# Substitutions in a minibinder modelled against YabA

The target was the replication initiation control protein YabA from Bacillales.

Target sequence: MEKHEMFAQIDGLEEQIGKAYEELGDLKKTIISLLEDNQRLMMENQQLRKLLKQGDAEETDSEPEKGIEPVIGEGYDNLARLYYEGFHICNVYYGHLRTEGDCLFCLSFLNK

Starting binder sequence: SGILRQIIRTLRRILRLMGQIISLLLRLLAKNGDSPRLIRQIERHERLLERAMARFDRLARIARAQ

The two are predicted to dock like this:
């Protein structure tokens, strides 16, 4: 293979790499957006289902319920508290301290 | 020459890494983002891709200077 043909082949591959790199970035952004939307819809669905069950019980007492059980696995408020206390709540770093400000995966999990 | 061979080898590695990242991203999507292992693998492959692209840039500059 002549050097002239090798350089032409390299130039063609360089162009393809540039386009592929841009498309990979776009694909990643799209996948992150889909994951965020899916998480939001799942949390909204859960919230709507809870409201429908409360609607079946017409008598809503304004008295605060005394929580006797541990809060493990209870809802959104528990996770939001951990996040505001500076902890990760995402699946990547759950329970670890955040060191670089807000975490995209944590905020996505909190529906915001 | 040796440098042109290194350039071609580096370009092949870049394409392979991009394909691997695409595959990992699709697997992560199928798990609704719920895989710390996949996220770490993607990040590792992205760093390798950035290094390979930087290596290509250096090799290309050297080859053009000759």
């Amino acid at each position: 293979m002549e050097k002239h043909e090798m350089f032409a082949q390299i130039d063609g591959l360089e162009e393809q790499i540039g386009k592929a790199y841009e498309e990979l970035g776009d694909l990643k952004k799209t996948i992150i957006s889909l994951l965020e939307d899916n998480q939001r819809l799942m949390m909204e669905n859960q919230q709507l289902r809870k409201l429908l069950k409360q609607g079946d019980a017409e008598e809503t007492d304004s008295e605060p319920e005394k929580g006797i059980e541990p809060v493990i696995g209870e809802g959104y408020d528990n996770l939001a508290r951990l996040y505001y206390e500076g902890f990760h709540i995402c699946n990547v770093y759950y329970g670890h301290l955040r060191t670089e400000g807000d975490c995209l995966f944590c905020l996505s999990f909190l529906n915001k | 020459s040796g440098i042109l061979r290194q350039i071609i080898r580096t370009l092949r590695r870049i394409l392979r890494l991009m394909g691997q990242i695409i595959s990992l991203l699709l697997r992560l999507l199928a798990k609704n983002g719920d895989s710390p292992r996949l996220i770490r693998q993607i990040e590792r492959h992205e760093r390798l891709l950035e290094r390979a692209m930087a290596r290509f840039d250096r090799l290309a500059r050297i080859a053009r200077a000759q």

All structures and binding changes described here were predicted by computation, not measured.

## Trial 1: L4T and L25I

Predicted binding worsened with L4T and L25I, so the starting design remained the baseline. In the binder's first helix, Leu4 had rested against target Met6 and Phe7, whereas the smaller, more polar threonine reached only Met6. Ile25 kept the leucine's contacts with target Lys28 and Ile31. Either reduced coverage at position 4 or altered branching at position 25 could have been responsible.

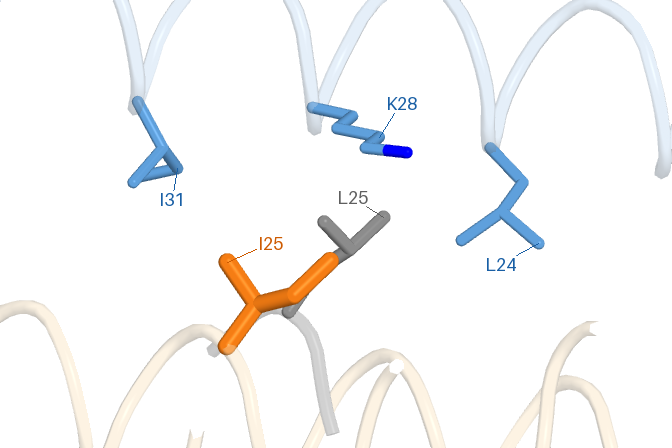
L25I beside target Leu24, Lys28 and Ile31, with the old side chain in gray, the new one in orange and target residues in blue. These views use one predicted model apiece and draw its polar contacts as dashes; a bond that most other predictions lack is treated as absent in the text.

## Trial 2: G33N and F56K

Our model suggested that G33N with F56K did not affect recognition of the target. Binder loop position 33 remained marginal to the interface, and Lys56 in the second helix lost the phenylalanine's contact with target Glu14. The binder moved, gaining contacts with target Met6, Ile10 and Glu14 that may have offset losses at Leu35, Asn38 and Val92. Neither substitution was kept.

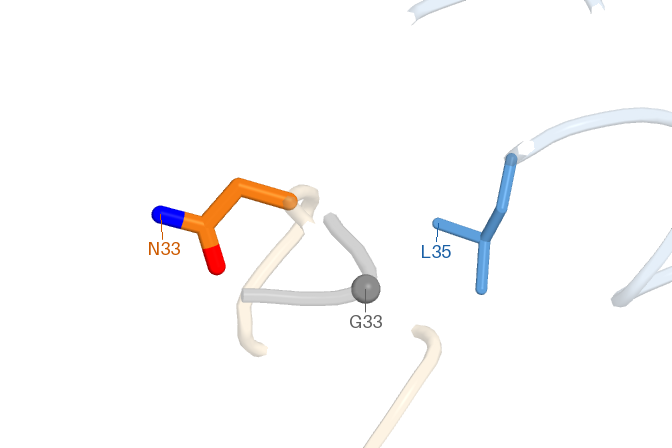
G33N near target Leu35, with the old binder overlaid on the new pose.

## Trial 3: R64Y

The binder bearing R64Y was predicted to perform like the baseline and was set aside. The uncharged tyrosine, near the end of the second helix, lost the arginine's salt bridge to target Glu14. Repositioning may have compensated: the first helix gained contacts with target Met6, Gln9 and Ile10, although it gave up others with Leu24, Lys28 and Leu35.

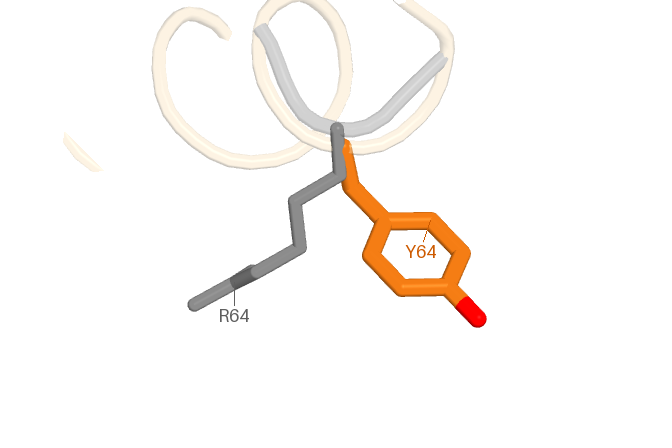
R64Y, with the old binder overlaid on the new pose and no target residue near enough to draw.

## Trial 4: L4I and M18R

Modelled binding weakened with L4I and M18R, and both were discarded. Binder Met18, midway along the first helix, had lain against target Ala20, Tyr21 and Leu24. In a shifted pose, Arg18 lost the Tyr21 contact and Ile4 no longer reached target Phe7. A charged side chain plausibly suited that largely nonpolar patch poorly, but its effect was not isolated.

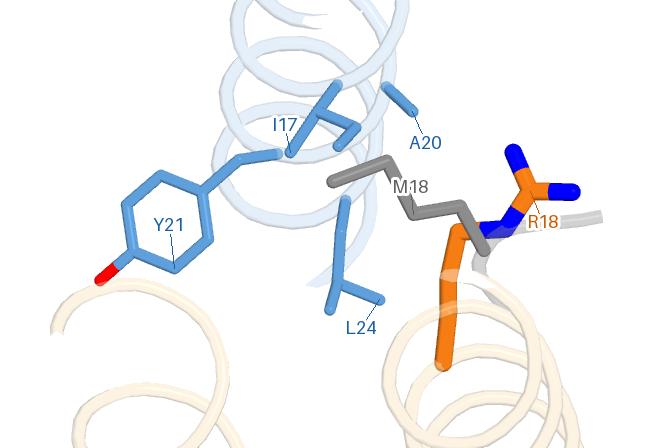
M18R among target Ile17, Ala20, Tyr21 and Leu24.

## Trial 5: L25R

Our model suggested that L25R severely hindered recognition of the target. Binder Leu25 had sat against target Lys28 and Ile31, but the arginine variant could not be placed reliably, leaving its contacts uncertain. The likely problem was a long, positively charged side chain beside both a hydrophobic isoleucine and a lysine of like charge. Leucine was retained.

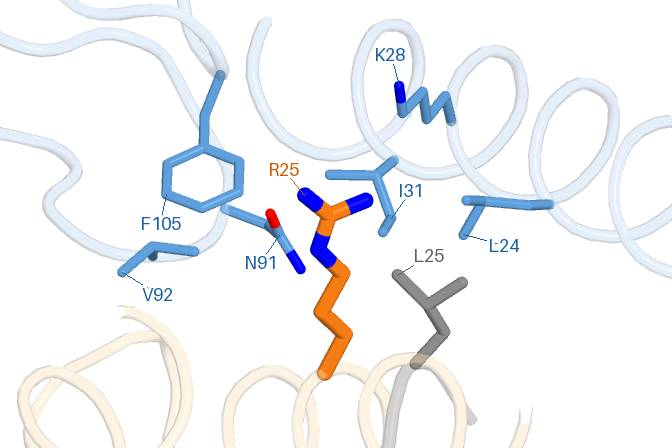
L25R with target Leu24, Lys28, Ile31, Asn91, Val92 and Phe105.

## Trial 6: L48Q and A54R

The binder bearing L48Q and A54R matched the baseline in the predictions. Neither second-helix position engaged the target consistently before or after substitution, which probably explains why polar and charged side chains were tolerated. The baseline was unchanged.

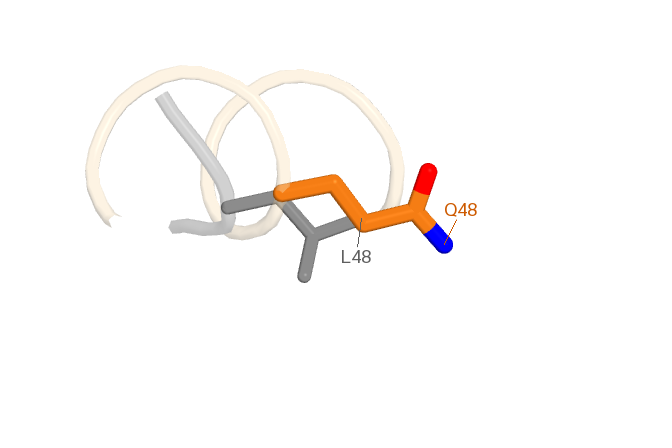
L48Q, with no target residue near enough to draw.

## Trial 7: L4M and D34N

Predicted binding improved with L4M and D34N, and both entered the baseline. Binder Met4 kept the contact with target Met6 and exchanged Phe7 for Ile10. In the loop, Asp34 had made no lasting contact, while Asn34 grazed target His88, Glu100 and Cys103. The binder also moved, separating its Ile39 from target Val92. The flexible methionine may have fitted better, or removing a negative charge near Glu100 may have helped; the trial did not distinguish the two.

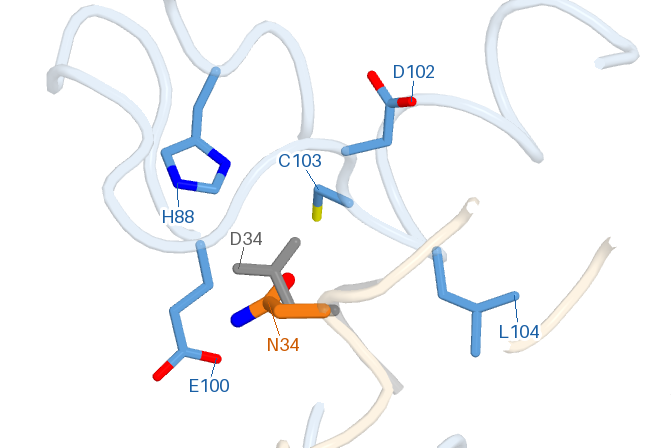
D34N near target His88, Glu100, Asp102, Cys103 and Leu104, with the old binder overlaid on the new pose.

## Trial 8: F56H and R64H

According to our model, F56H with R64H left recognition about the same. Binder His56 replaced packing against target Glu14 and Ile17 with a hydrogen bond to Glu14. His64 lost the arginine's contact with target Phe7 and its salt bridges to Asp11 and Glu14. As the binder resettled, its second helix also lost contacts with target Tyr21 and Lys28, perhaps balanced by first-helix gains at target Met6, Phe7 and Ile10. The pair was not adopted.

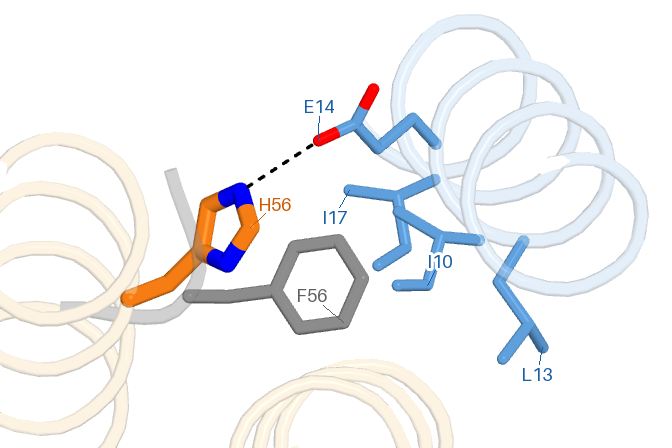
F56H beside target Ile10, Leu13, Glu14 and Ile17.

## Trial 9: K31Q and R64K

The binder bearing K31Q and R64K was computed to perform like the baseline, which stayed in place. Binder position 31 remained outside the interface. Lys64 preserved the positive charge, the contact with target Phe7 and the salt bridge to Asp11, while the bridge to Glu14 disappeared without evident cost.

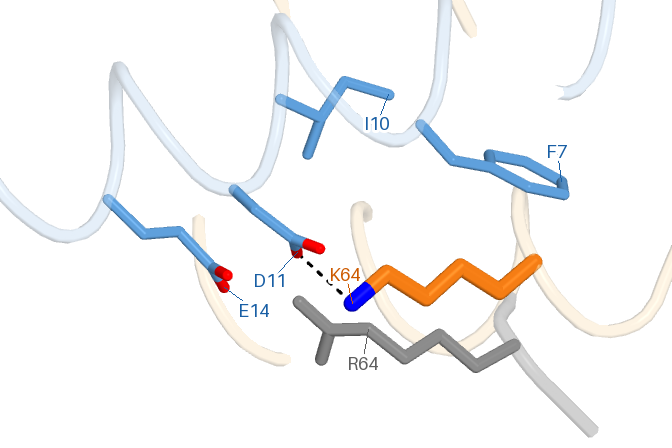
R64K beside target Phe7, Ile10, Asp11 and Glu14.

## Trial 10: L29F

Predicted binding held with L29F. Late in the first helix, the larger ring kept the leucine's contacts with target Ile31 and Leu35 and added Leu34, while binder Ala63 reached target Phe7. This hydrophobic patch apparently accommodated extra bulk without rewarding it, and Leu29 stayed.

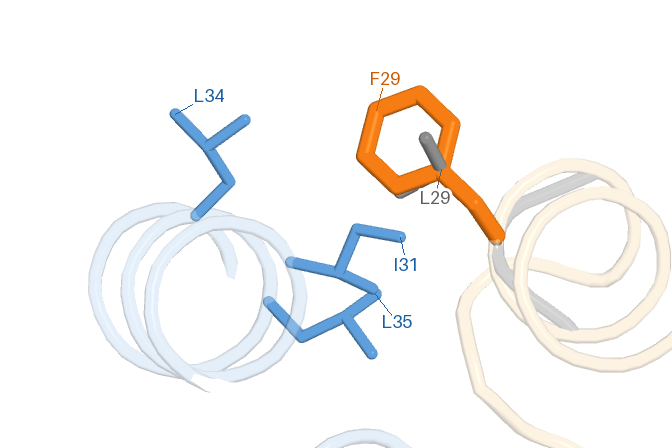
L29F against target Ile31, Leu34 and Leu35, with the old binder overlaid on the new pose.

## Trial 11: N32G and I39M

Our model indicated that N32G with I39M had no net effect on recognition. Glycine removed the binder loop's hydrogen bond to target Asn38, while Met39 in the second helix met target Ile32, where the isoleucine had only brushed Leu104. The binder shifted, gaining some contacts and losing others, so the hydrogen bond appeared dispensable in this setting. Neither substitution was carried forward.

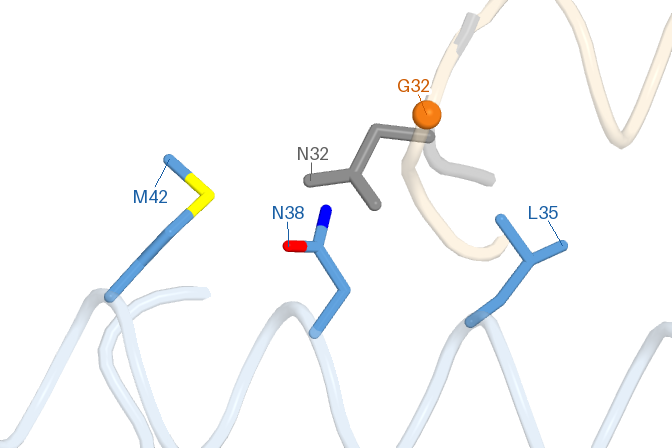
N32G near target Leu35, Asn38 and Met42.

## Trial 12: I8R

The binder bearing I8R was predicted to outperform the baseline and replaced it. Neither isoleucine nor arginine at this first-helix position made a consistent target contact in this comparison, although the binder moved and its Phe56 gained contact with target Leu13. Arginine generally suits an exposed helical position better than isoleucine does, but the contacts did not clearly explain the gain.

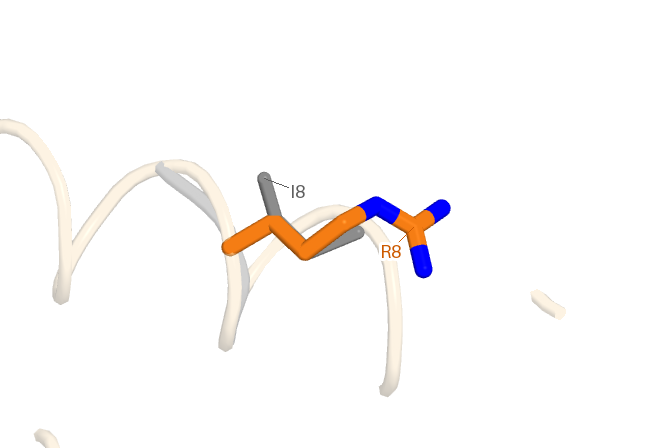
I8R, with the old binder overlaid on the new pose and no target residue near enough to draw.

## Trial 13: L11V and E46D

Computed binding was maintained with L11V and E46D. Binder Val11 still touched target Leu13 and Ile17, and Asp46 in the second helix kept the salt bridge to target Lys28 while losing the glutamate's packing against it. Binder Ala63 also reached target Met6. Both shorter side chains seemed adequate, but neither was adopted.

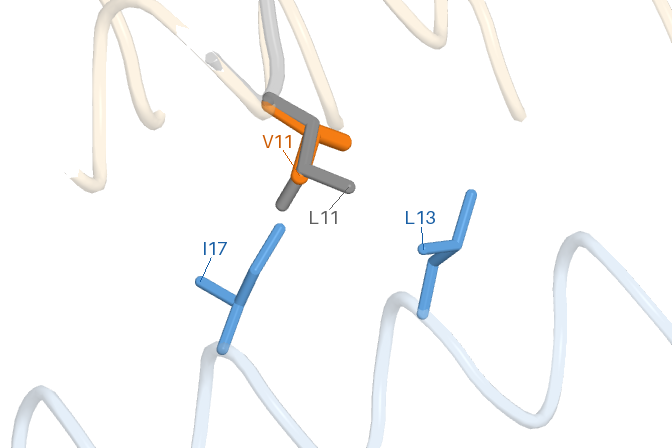
L11V beside target Leu13 and Ile17, with the old binder overlaid on the new pose.

## Trial 14: L25V and E50V

Our model suggested that L25V with E50V greatly impaired recognition, and the pair was rejected. Binder Val25 reached target Ile31 but no longer Lys28, and Val50 could not form the glutamate's hydrogen bond to target Tyr21. Binder Ile22 also lost contact with target Leu24. Both helices thus appeared to loosen at the middle of the interface, though the cost could not be assigned to either substitution alone.

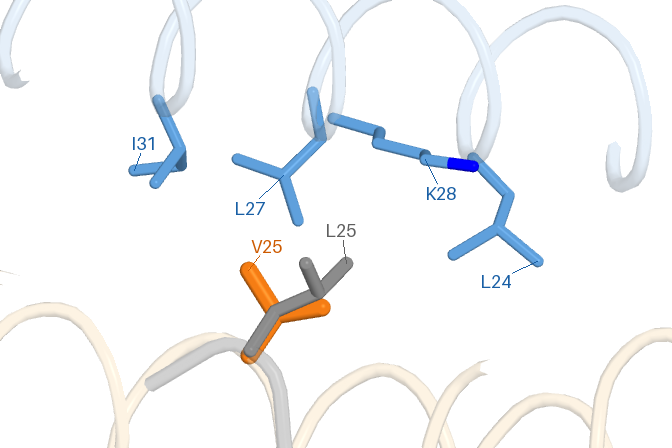
L25V among target Leu24, Leu27, Lys28 and Ile31.

## Trial 15: E50Q

The binder bearing E50Q performed like the baseline in the model and was not retained. Glutamine, similar in size to glutamate but neutral, preserved the hydrogen bond to target Tyr21. This suggested that binder position 50 did not need a negative charge.

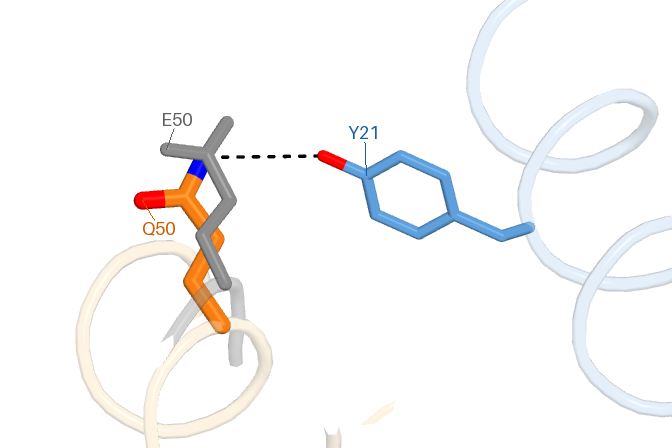
E50Q beside target Tyr21.

## Trial 16: L26F

Binding with L26F was predicted to hold steady. Binder Leu26 in the first helix had lacked a regular partner, whereas phenylalanine reached target Leu27; binder Asn34 also gained contact with target Tyr93. As in trial 10, added aromatic contact brought no evident benefit, and the baseline stood.

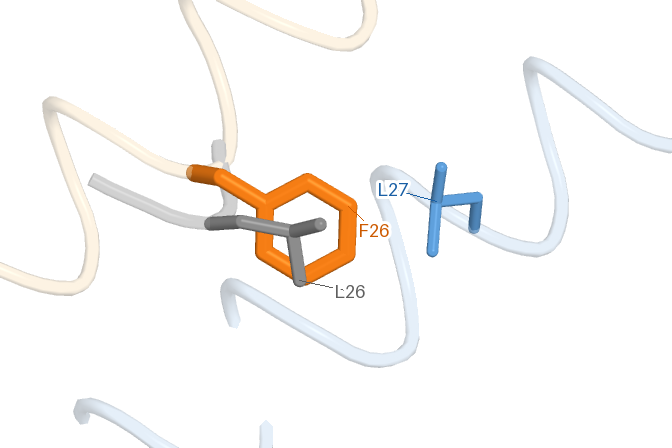
L26F beside target Leu27.

## Trial 17: N32Y and I39F

In our model, N32Y with I39F made little difference to recognition. Binder Tyr32 lost the hydrogen bond to target Asn38 and only skimmed the surface. Phe39 kept contact with target Phe105 but exchanged Val92 and Tyr93 for Ile32, and binder Ile22 left target Leu27 as the pose changed. The region around the loop again seemed permissive, and neither substitution was kept.

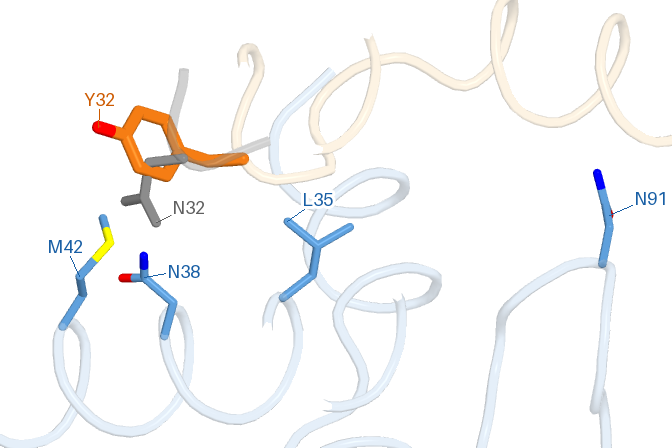
N32Y near target Leu35, Asn38, Met42 and Asn91.

## Trial 18: L11A and I22A

The binder bearing L11A and I22A surpassed the baseline in predicted binding and took its place. Both first-helix side chains lost contact: Ala11 kept target Leu13 but not Ile17, and Ala22 only grazed target Leu24 and Leu27, against which isoleucine had packed. Elsewhere, binder Met4, Leu15 and Ala63 gained contacts with target Gln9, Gln16 and Met6, respectively. Small, helix-favoring alanines may have let the helices fit together better, although neither was tested alone.

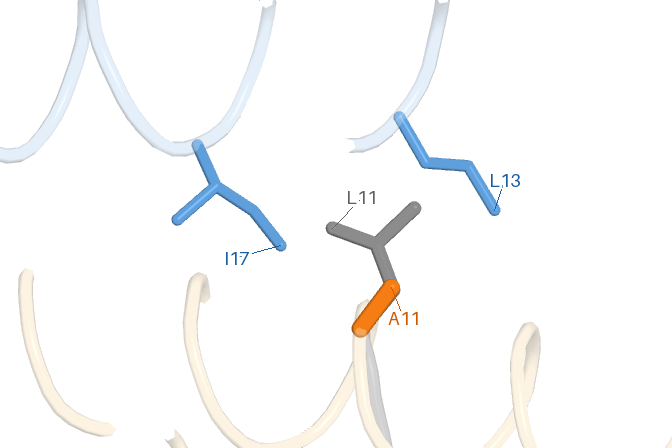
L11A beside target Leu13 and Ile17, with the old binder overlaid on the new pose.

## Trial 19: L15T and L26F

Modelled binding stayed level with L15T and L26F, so the baseline was kept. Binder Thr15 lost the leucine's contact with target Gln16, and Met4 left target Gln9 as the binder moved. Phe26 settled against target Leu27 and Ile31, which leucine had scarcely reached, possibly offsetting those losses.

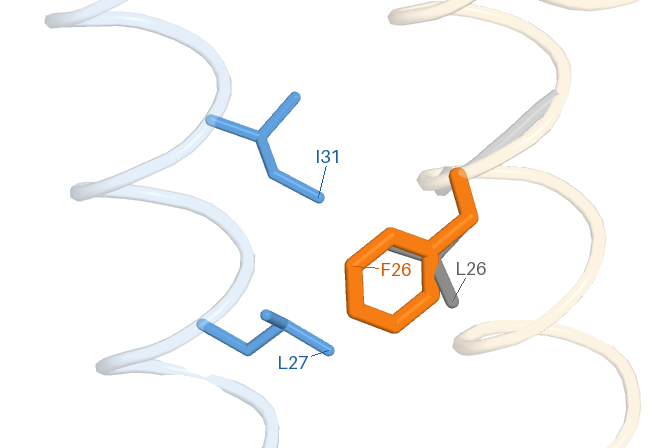
L26F beside target Leu27 and Ile31, with the old binder overlaid on the new pose.

## The design with L4M, I8R, L11A, I22A and D34N

The best design overall came from trial 18 and included the substitutions from trials 7 and 12. Its predicted binding was far better than that of the starting design, and its interface was modelled with confidence.

Final binder sequence: SGIMRQIRRTARRILRLMGQIASLLLRLLAKNGNSPRLIRQIERHERLLERAMARFDRLARIARAQ

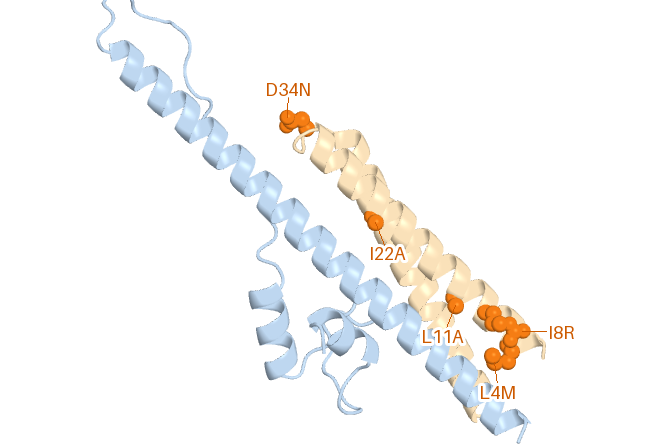
The final complex, with the target in pale blue, the binder in pale orange and side chains that differ from the start as orange spheres.

## What the predictions favored against YabA

The predictions favored a largely nonpolar first helix running along the target's helical surface from Met6 to Leu35. Binder Met4 and Ile7 covered target Ile10, Ile14 met Ile17, Met18 and Ile21 shared Leu24, and Leu25 and Leu29 shared Ile31. Leucine at position 25 appeared especially important. Arginine there was strongly disfavored, and the isoleucine and valine variants also fared worse, though each carried a second substitution. Arg18 and a β-branched residue at position 4 likewise appeared only in poorer double variants, making them tentative choices to avoid.

On the second helix, the favored design placed hydrophobic Leu49 and Met53 against target Tyr21, and Phe56 against target Leu13, Glu14 and Ile17. Either acidic residue at binder position 46 paired with target Lys28. Glutamate or glutamine served at position 50, whereas valine belonged to a much poorer pair. Binder Arg64 bridged to target Asp11 and Glu14, and loop residue Asn32 hydrogen-bonded to target Asn38, but both, like Phe56, were replaceable without a net predicted loss.

Additional aromatic bulk at binder positions 26, 29, 32 and 39 brought no predicted advantage. The gains came from Met4 together with a neutral Asn34, from Arg8, which hydrogen-bonded to target Gln9 in the final model, and from paired alanines at positions 11 and 22. Overall, the predictions favored keeping Met18 and Leu25 at the center of the binder's contact face, placing small side chains at positions 11 and 22, and keeping positive charge out of that nonpolar center.